Scientist: One loop glutamate on this target catches my eye, because a lysine on our nanobody sits opposite it. The target is SecB, the preprotein translocase subunit, from Bacteroidota. Numbering runs sequentially along each chain.
Target sequence: MNKDVAFKFESYQFDKVSINFQNLSSENLNINFKPSGIFKKDESEFALSIIFTADTEENEQFIEVHSVAVFKFKNASSLDDIPSFFYRNAIAIFFPYLRAFVSLVSNQANHPAFLLPTLNLSDLEVPLKENTTIV
Starting nanobody: QVQLVESGGGLVQAGGSLRLSCAASGFTTSDRLTWWYRQAPGKEREWVAAIYQLTGPTWYADSVKGRFTISRDNAKNTVYLQMNSLKPEDTAVYYCNVLAPIGQYKLRFYWGQGTQVTVSA

Predicted structure:
């Protein structure tokens, strides 16, 4: 049964930040988000990992950020207990924090802030679900 | 067709003021970050000021803080750079630049042609 599927955003952290301002000469940037998840059944805890990259068309890295966002479920004990809307909503809940962090770091490097636009990331739901493991 | 056009440059004496404009066309939203850069003869291009047009946060290089103010008028799709207390060291071609989405997961930098600012002693 899925009536105990309430969850809350508990915490987040950033584990790697790389910015190569020398690569700003390119007109186009390709951005990418690689989501993955670890569900800890004994804690009813989901750790969402997102690797954000921005690269030139020549595949020269401009930005790479590794992040983790932690969500707690009330009574989930298996992947089947996790509603599919969680995967989309978790990304949408966390994205503003990732966006703010990238802006802050780029600004503190005494370069113009790099600010991600508002994005619809609903297409990351399936990749996140497919790259989620239970421990 | 996305285009940026700078205007408002000219010759001014030290201590004077100029207001530069960056008029944008072809954008469908205010959700963009606009920079002003400048390049003096024989020097590398340097950033000057930036604004996030949707919500209004601004950033300034240390060399212009307190003297320059960036602002926007989203109804006119225009960003301004008010330059006060101008110094000969501010002599440069001033460019505006926008980072904007051009598709899902792709961004592009757009540049204007530049406008000359000359500050005489």
């Amino acid at each position: 049964m899925n009536k105990d599927v309430a969850f809350k955003f508990e915490s987040y952290q950033f584990d790697k930040v790389s910015i190569n301002f020398q690569n700003l000469s390119s007109e186009n940037l390709n951005i990418n988000f690689k989501p993955s998840g670890i569900f800890k059944k004994d804690e009813s805890e989901f750790a969402l990992s997102i690797i954000f990259t921005a690269d030139t068309e020549e595949n020269e890295q401009f930005i790479e950020v590794h992040s983790v966002a932690v969500f707690k479920f009330k009574n989930a004990s298996s992947l089947d207990d996790i509603p599919s809307f969680f995967y989309r909503n978790a990304i949408a809940i966390f994205f503003p924090y990732l966006r703010a962090f990238v802006s802050l770091v780029s600004n503190q490097a005494n370069h113009p802030a790099f600010l991600l636009p508002t994005l619809n990331l609903s297409d990351l739901e399936v990749p996140l679900k497919e790259n989620t493991t239970i421990v | 067709q996305v285009q940026l056009v700078e205007s408002g440059g000219g010759l001014v004496q030290a201590g004077g003021s100029l207001r530069l404009s960056c008029a944008a066309s072809g954008f469908t939203t205010s959700d963009r970050l606009t920079w002003w850069y400048r390049q003096a003869p024989g020097k590398e291009r340097e950033w000057v000021a930036a604004i996030y047009q949707l919500t209004g946060p601004t950033w300034y290089a240390d060399s212009v803080k307190g003297r320059f103010t960036i602002s926007r008028d989203n109804a006119k799709n225009t960003v301004y750079l008010q330059m006060n207390s101008l110094k000969p060291e501010d002599t440069a071609v001033y460019y505006c630049n926008v980072l904007a989405p051009i598709g899902q997961y792709k961004l592009r930098f757009y540049w204007g042609q530049g406008t000359q600012v000359t500050v005489s002693a």
What holds the two together?

Colleague: That glutamate is the target's Glu57, and the binder's Lys106 forms a salt bridge with it. Around it, the third binding loop lies along a target strand: Leu107 and Tyr105 pair backbone to backbone with the target's Leu29 and Ile31. The first two loops and Trp59 cover a target loop running from Asn110 to Thr118. All of this is modelled: the structures and the binding effects alike are computed, not measured.

Scientist: The first variant puts tryptophan in place of Pro101 and isoleucine in place of Leu107. How does it do?

Colleague: The predicted effect is strongly negative, so the start remains the current lead. Pro101 rests against the target's Pro117, while Leu107 pairs with Leu29 and covers Ile31 and Pro117. With both substitutions, the model can't place the binder reliably. Tryptophan's bulk may be too much beside Pro117, but the two changes can't be separated.

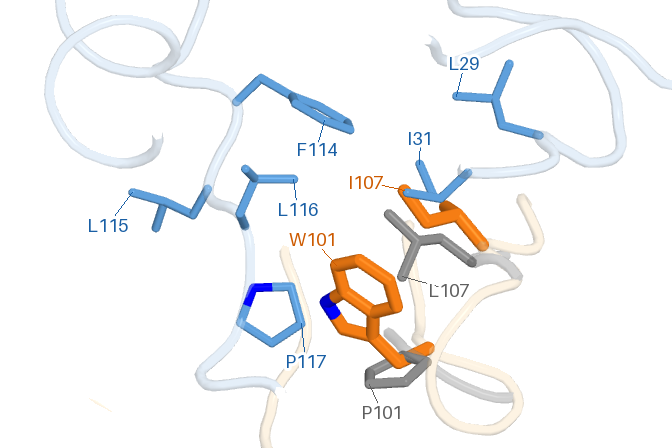
Tryptophan in place of Pro101 and isoleucine in place of Leu107, with old side chains gray, new ones orange, and target residues including Leu29, Ile31 and Pro117 blue. These views use one predicted model apiece and draw its polar contacts as dashes; the text goes by what most predictions agree on, which may be fewer bonds.

Scientist: Next, isoleucine in place of Trp59, tryptophan in place of Tyr105 and valine in place of Arg108?

Colleague: Strongly negative again, by prediction, and the current lead stands. Trp59 hydrogen-bonds to the target's Asn107 and covers Ala113. Tyr105 sits over Ile31 and Phe33 and hydrogen-bonds to Asp123, and Arg108 hydrogen-bonds to Asn28. The new binding pose is unreliable. Isoleucine and valine can't make the side-chain hydrogen bonds they replace, which probably hurts, though no single change can be blamed.

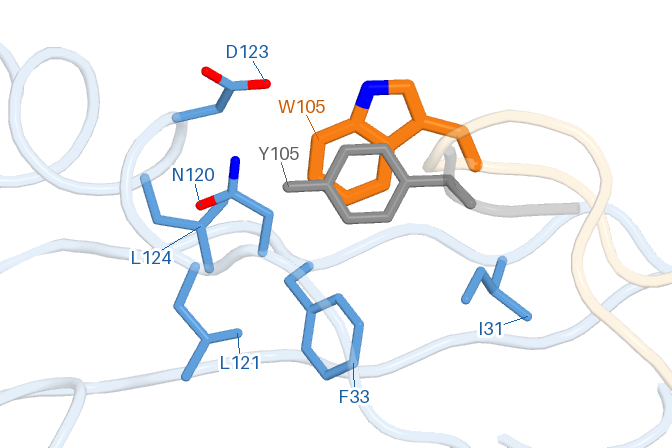
Tryptophan in place of Tyr105, near the target's Ile31, Phe33 and Asp123.

Scientist: And leucine in place of both Tyr52 and Trp59?

Colleague: This variant also has a strongly negative predicted effect and is set aside. Tyr52 lies against the target's Leu115, and Trp59 holds Asn107 and Ala113. The model finds no dependable placement for the double leucine version. Leucine is greasy but smaller and not aromatic, so lost coverage is a plausible reason.

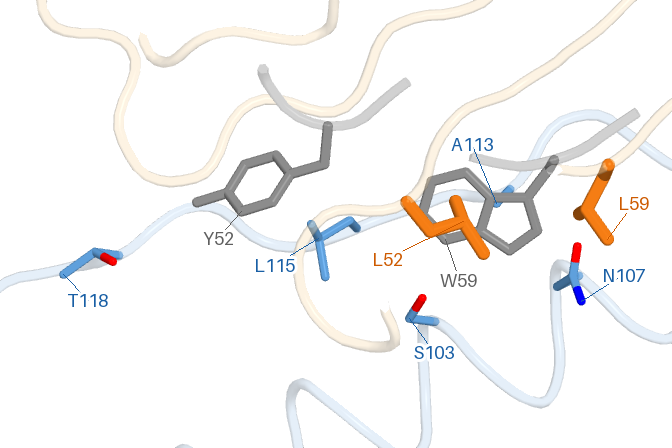
Leucine in place of Tyr52 and of Trp59, near the target's Asn107, Ala113 and Leu115.

Scientist: What about a single substitution, arginine in place of Tyr52?

Colleague: Here the predicted effect is neutral, and the current lead is kept. Arg52 loses the contact with Leu115 and ends up near the target's Arg99, another positive charge. Asp31 also loses its hydrogen bond to the backbone of Thr118. Those contacts alone would suggest a worse result, so they don't explain the tie.

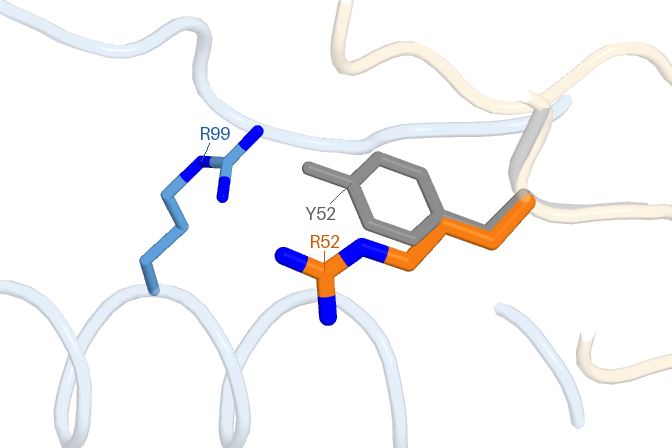
Arginine in place of Tyr52, with the old binder laid onto the new pose, near the target's Arg99.

Scientist: Now glutamate in place of Asp31, valine in place of Lys106 and glycine in place of Arg108?

Colleague: The prediction turns strongly negative, and nothing carries forward. In the current lead, Asp31 touches Pro117 and hydrogen-bonds to the backbone of Thr118, Lys106 bridges to the target's Glu57, and Arg108 reaches Asn28. The new pose can't be trusted. Uncharged valine cannot form that salt bridge, a likely part of the cost, but the three changes came together.

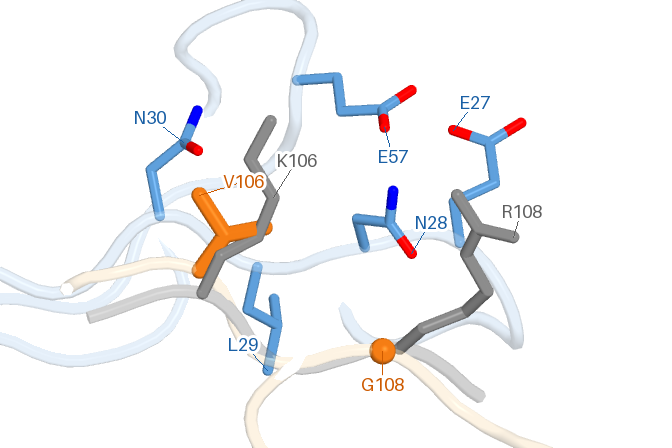
Valine in place of Lys106 and glycine in place of Arg108, near the target's Asn28 and Glu57.

Scientist: Histidine in place of Asp31, together with tyrosine in place of Gln104?

Colleague: That pair, too, has a strongly negative predicted effect, leaving the current lead unchanged. Asp31 and Gln104 each hydrogen-bond to target backbone, at Thr118 and Asn120 respectively. Neither contact can be read with confidence in the variant. Both replacements are larger, so poor fit is possible, but the model doesn't say which one matters.

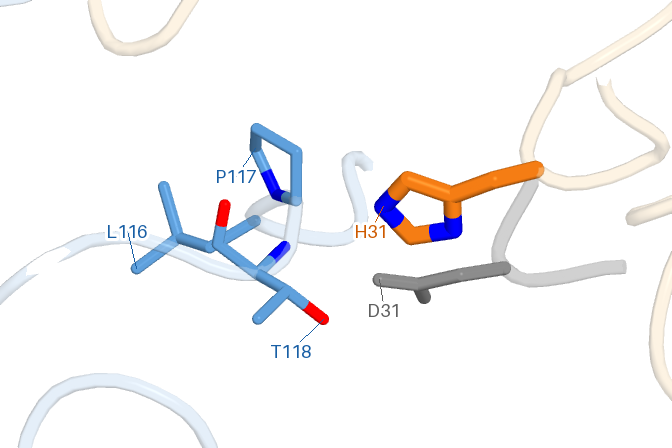
Histidine in place of Asp31, near the target's Leu116, Pro117 and Thr118.

Scientist: Then leucine in place of Gln104, leucine in place of Tyr105 and histidine in place of Arg108?

Colleague: Negative, though less severely, and the current lead holds. Leu104 has only slight contact with the target's Asp123, and Leu105 keeps the pairing with Ile31 but loses the hydrogen bond to Asp123. His108 still hydrogen-bonds to Asn28 and adds one to the backbone of Glu27. Swapping two polar side chains for leucine probably costs more than the histidine returns.

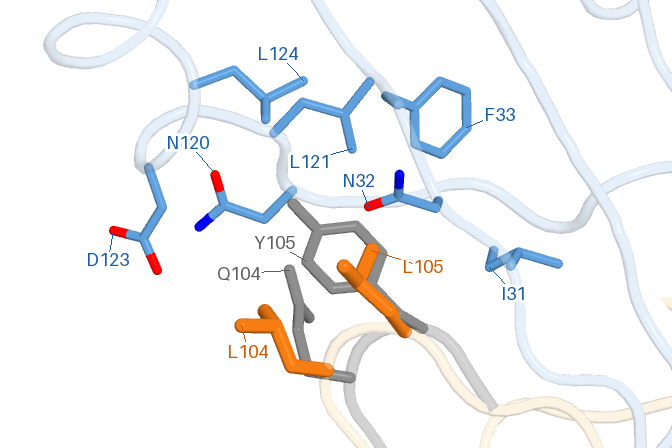
Leucine in place of Gln104 and of Tyr105, near the target's Ile31, Asn120 and Asp123.

Scientist: Suppose arginine in place of Tyr52 comes back, now with leucine in place of Phe109?

Colleague: The predicted effect is positive, and this variant becomes the current lead. Arg52 is still near the target's Arg99, but now it also lies against Leu115 and hydrogen-bonds to Thr118. Phe109 had covered Leu24 and Leu29 and paired with the backbone of Glu27; Leu109 gives up that pairing and contacts Leu24 and Ser25. Arginine at 52 was neutral alone, so the gain depends on leucine at 109 or on the combination.

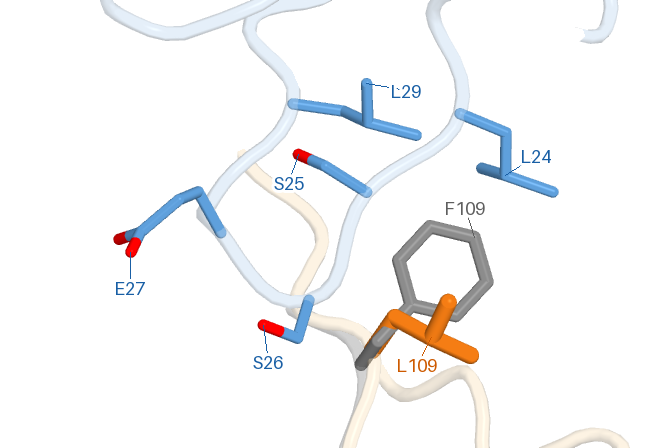
Leucine in place of Phe109, near the target's Leu24, Ser25, Glu27 and Leu29.

Scientist: Staying at that position, what does arginine in place of Leu109 do?

Colleague: It gives another positive predicted effect and becomes the current lead. As the only substitution, it can take the credit. Arg109 hydrogen-bonds to the backbone of the target's Leu24 and Ser26 and restores the backbone pairing with Glu27. Its charge and polarity plausibly suit this stretch better than leucine. Elsewhere, Asp31 trades its contacts with Pro117 and Thr118 for a salt bridge with Arg99.

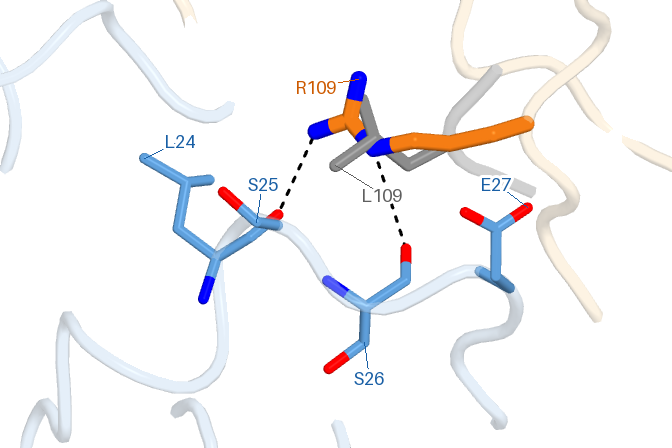
Arginine in place of Leu109, near the target's Leu24, Ser26 and Glu27.

Scientist: From there, asparagine in place of Asp31, proline in place of Arg32 and lysine in place of Tyr105?

Colleague: Strongly negative in the predictions, so the current lead stays. Asn31 has no charge to bridge to the target's Arg99. Arg32 made only slight contact with Leu115, and Pro32 makes none that lasts. Lys105 keeps the backbone pairing with Ile31 but loses the side-chain contacts with Ile31, Phe33 and Asp123. The lost salt bridge and aromatic contact are likely costs, in unknown proportion.

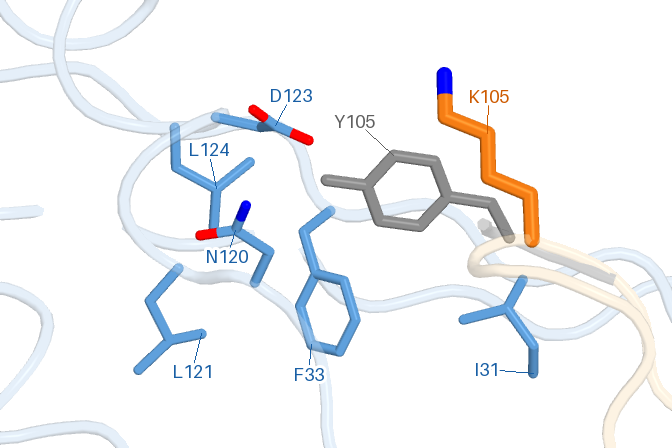
Lysine in place of Tyr105, near the target's Ile31, Phe33 and Asp123.

Scientist: How about glutamate in place of Asp31, valine in place of Pro101 and serine in place of Lys106?

Colleague: The current lead survives this one as well, since the predicted effect is strongly negative. Glu31 keeps the salt bridge with the target's Arg99, and Val101 still touches Pro117 and adds Leu119. Ser106, however, swaps the bridge to Glu57 for a hydrogen bond to Asn30. Losing that charge pair is the clearest candidate, though not an isolated one.

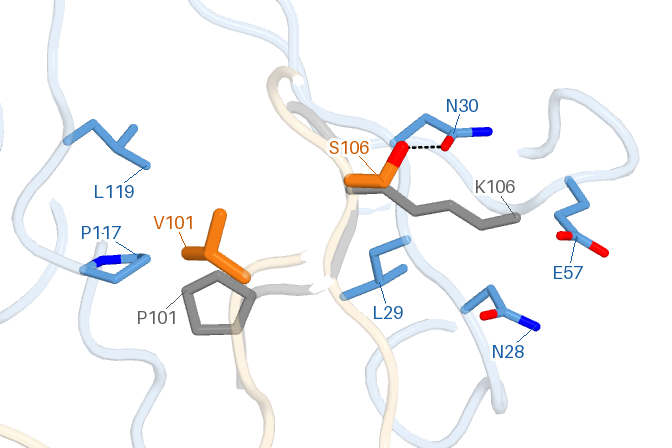
Serine in place of Lys106 and valine in place of Pro101, near the target's Asn30, Glu57, Pro117 and Leu119.

Scientist: And glycine in place of Leu33 with phenylalanine in place of Tyr105?

Colleague: Computed binding drops sharply, a strongly negative effect, and the pair is not adopted. Leu33 had covered the target's Pro112, Ala113 and Leu115; Gly33 has no side chain to do so. Phe105 keeps Ile31 and Phe33 but loses the hydrogen bond to Asp123. The salt bridge between Asp31 and Arg99 disappears too. Lost greasy contact at 33 may contribute.

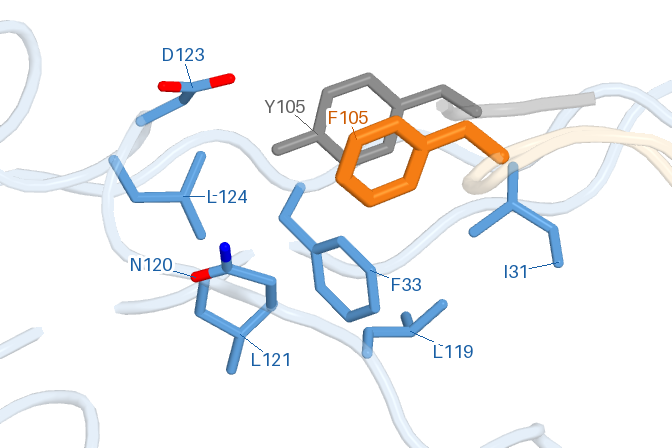
Phenylalanine in place of Tyr105, near the target's Ile31, Phe33, Leu119 and Asp123.

Scientist: Next, glutamine in place of Trp59 and phenylalanine in place of Arg109?

Colleague: Once more the predicted effect is strongly negative; the current lead is unchanged. Gln59 keeps only light contact with the target's Asn107 and Ala113, where Trp59 had broad cover. Phe109 retains the backbone pairing with Glu27 and covers Leu24 and Leu29, but it cannot replace arginine's side-chain hydrogen bonds to backbone. Both losses plausibly count.

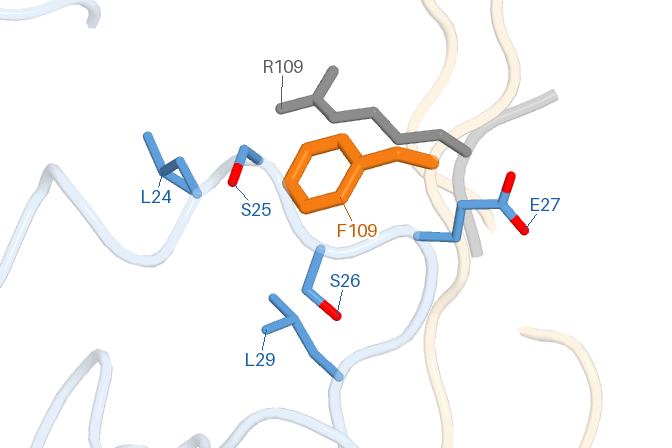
Phenylalanine in place of Arg109, near the target's Leu24, Ser26, Glu27 and Leu29.

Scientist: Now the glycine at 33 and phenylalanine at 105 return, replacing Leu33 and Tyr105, with glutamate in place of Pro57 on the binder. Does that third change matter?

Colleague: It does: the predicted effect is positive, and this triple variant is the current lead. Without the glutamate, the same pair was strongly negative on the same background, so the reversal depends on adding it. Yet the binder's Glu57 has no steady contact with the target, so the contacts don't explain why. The binder does shift, and Ser30 and Asp31 gain hydrogen bonds to the target's Thr118. Phe105 still covers Ile31 and Phe33.

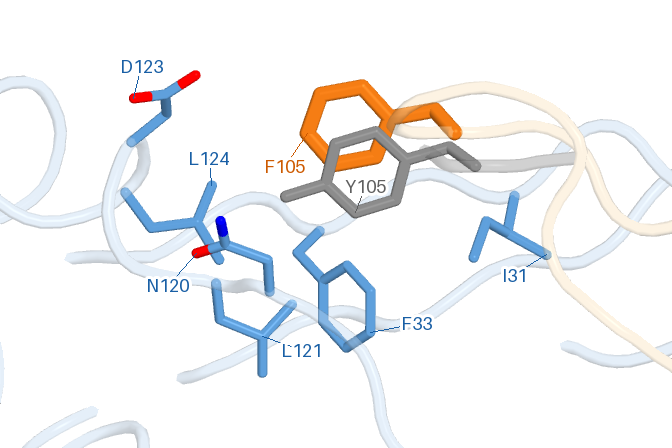
Phenylalanine in place of Tyr105, near the target's Ile31, Phe33 and Asp123.

Scientist: On that background, proline in place of Asp31, threonine in place of Ile51 and threonine in place of Phe105?

Colleague: Strongly negative by prediction, and the current lead remains. Asp31 bridges to the target's Arg99 and pairs with Thr118, Ile51 only grazes Leu115, and Phe105 covers Ile31 and Phe33. The model loses a reliable pose. Proline has no charge for Arg99, and threonine is a small, poor stand-in for an aromatic ring; either could contribute.

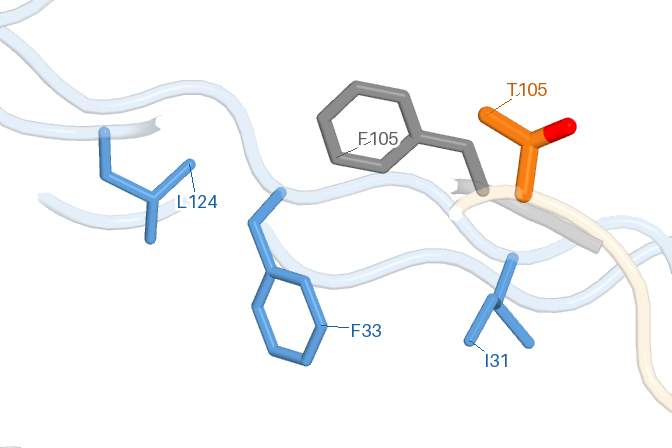
Threonine in place of Phe105, near the target's Ile31, Phe33 and Leu124.

Scientist: And proline in place of Gly33 with phenylalanine in place of Lys106?

Colleague: That variant fails to displace the current lead, with a strongly negative predicted effect. Phe106 lies over the target's Asn28, Leu29, Asn30 and Glu57 but cannot form the salt bridge. Pro33 touches Pro112, the binder shifts, and the hydrogen bonds from Ser30 and Asp31 to Thr118 are lost. More contact at 106 evidently doesn't make up for the rest; the missing charge is a probable factor.

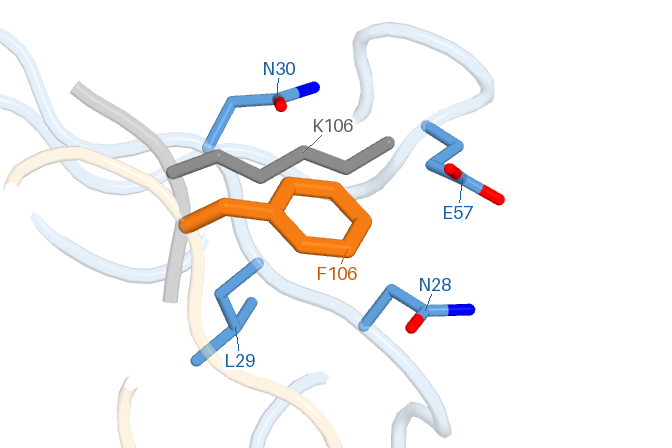
Phenylalanine in place of Lys106, near the target's Asn28, Leu29, Asn30 and Glu57.

Scientist: So which design finishes best?

Colleague: The one with Gly33, Arg52, Glu57, Phe105 and Arg109. Its predicted effect against the start is strongly positive.
Final nanobody: QVQLVESGGGLVQAGGSLRLSCAASGFTTSDRGTWWYRQAPGKEREWVAAIRQLTGETWYADSVKGRFTISRDNAKNTVYLQMNSLKPEDTAVYYCNVLAPIGQFKLRRYWGQGTQVTVSA

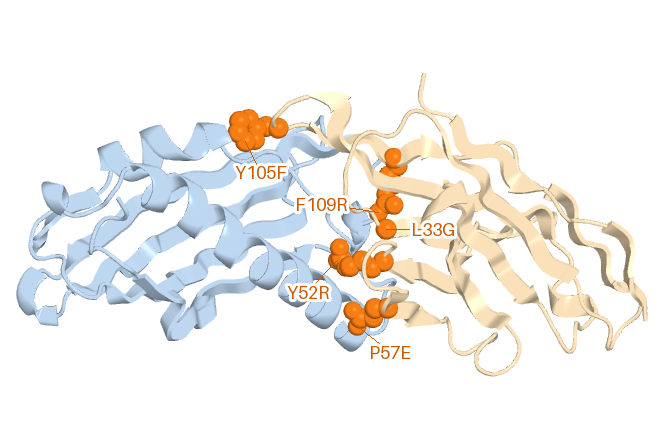
The whole final complex, with the target pale blue, the binder pale orange, and the side chains that differ from the start shown as orange spheres.

Scientist: What does this target want from a binder, then?

Colleague: The predictions favor a third loop that pairs with the target strand at Leu29 and Ile31, and charges placed to match. The clearest single lesson is position 109, where arginine beats leucine beside Leu24, Ser26 and Glu27. Lysine at 106 suits the target's Glu57; valine, serine and phenylalanine all appear in losing combinations. Aspartate at 31 suits Arg99 and Thr118, and even glutamate, which can keep the salt bridge, never appears in a winning variant.

Scientist: And the greasy and aromatic positions?

Colleague: At 105, tyrosine or phenylalanine covers Ile31 and Phe33; tryptophan, leucine, lysine and threonine all came in losing sets. Tryptophan at 59 looks worth keeping over Asn107 and Ala113, as do Pro101 and Leu107 near Pro117. Arginine at 52 is tolerated despite Arg99. Glycine at 33 is favored only alongside the binder's Glu57, for reasons the contacts don't show. What to avoid, on these predictions, is removing the charge at 106 or 31, or trimming the aromatics at 59 and 105. Most of those changes were tested in groups, so their individual costs remain uncertain.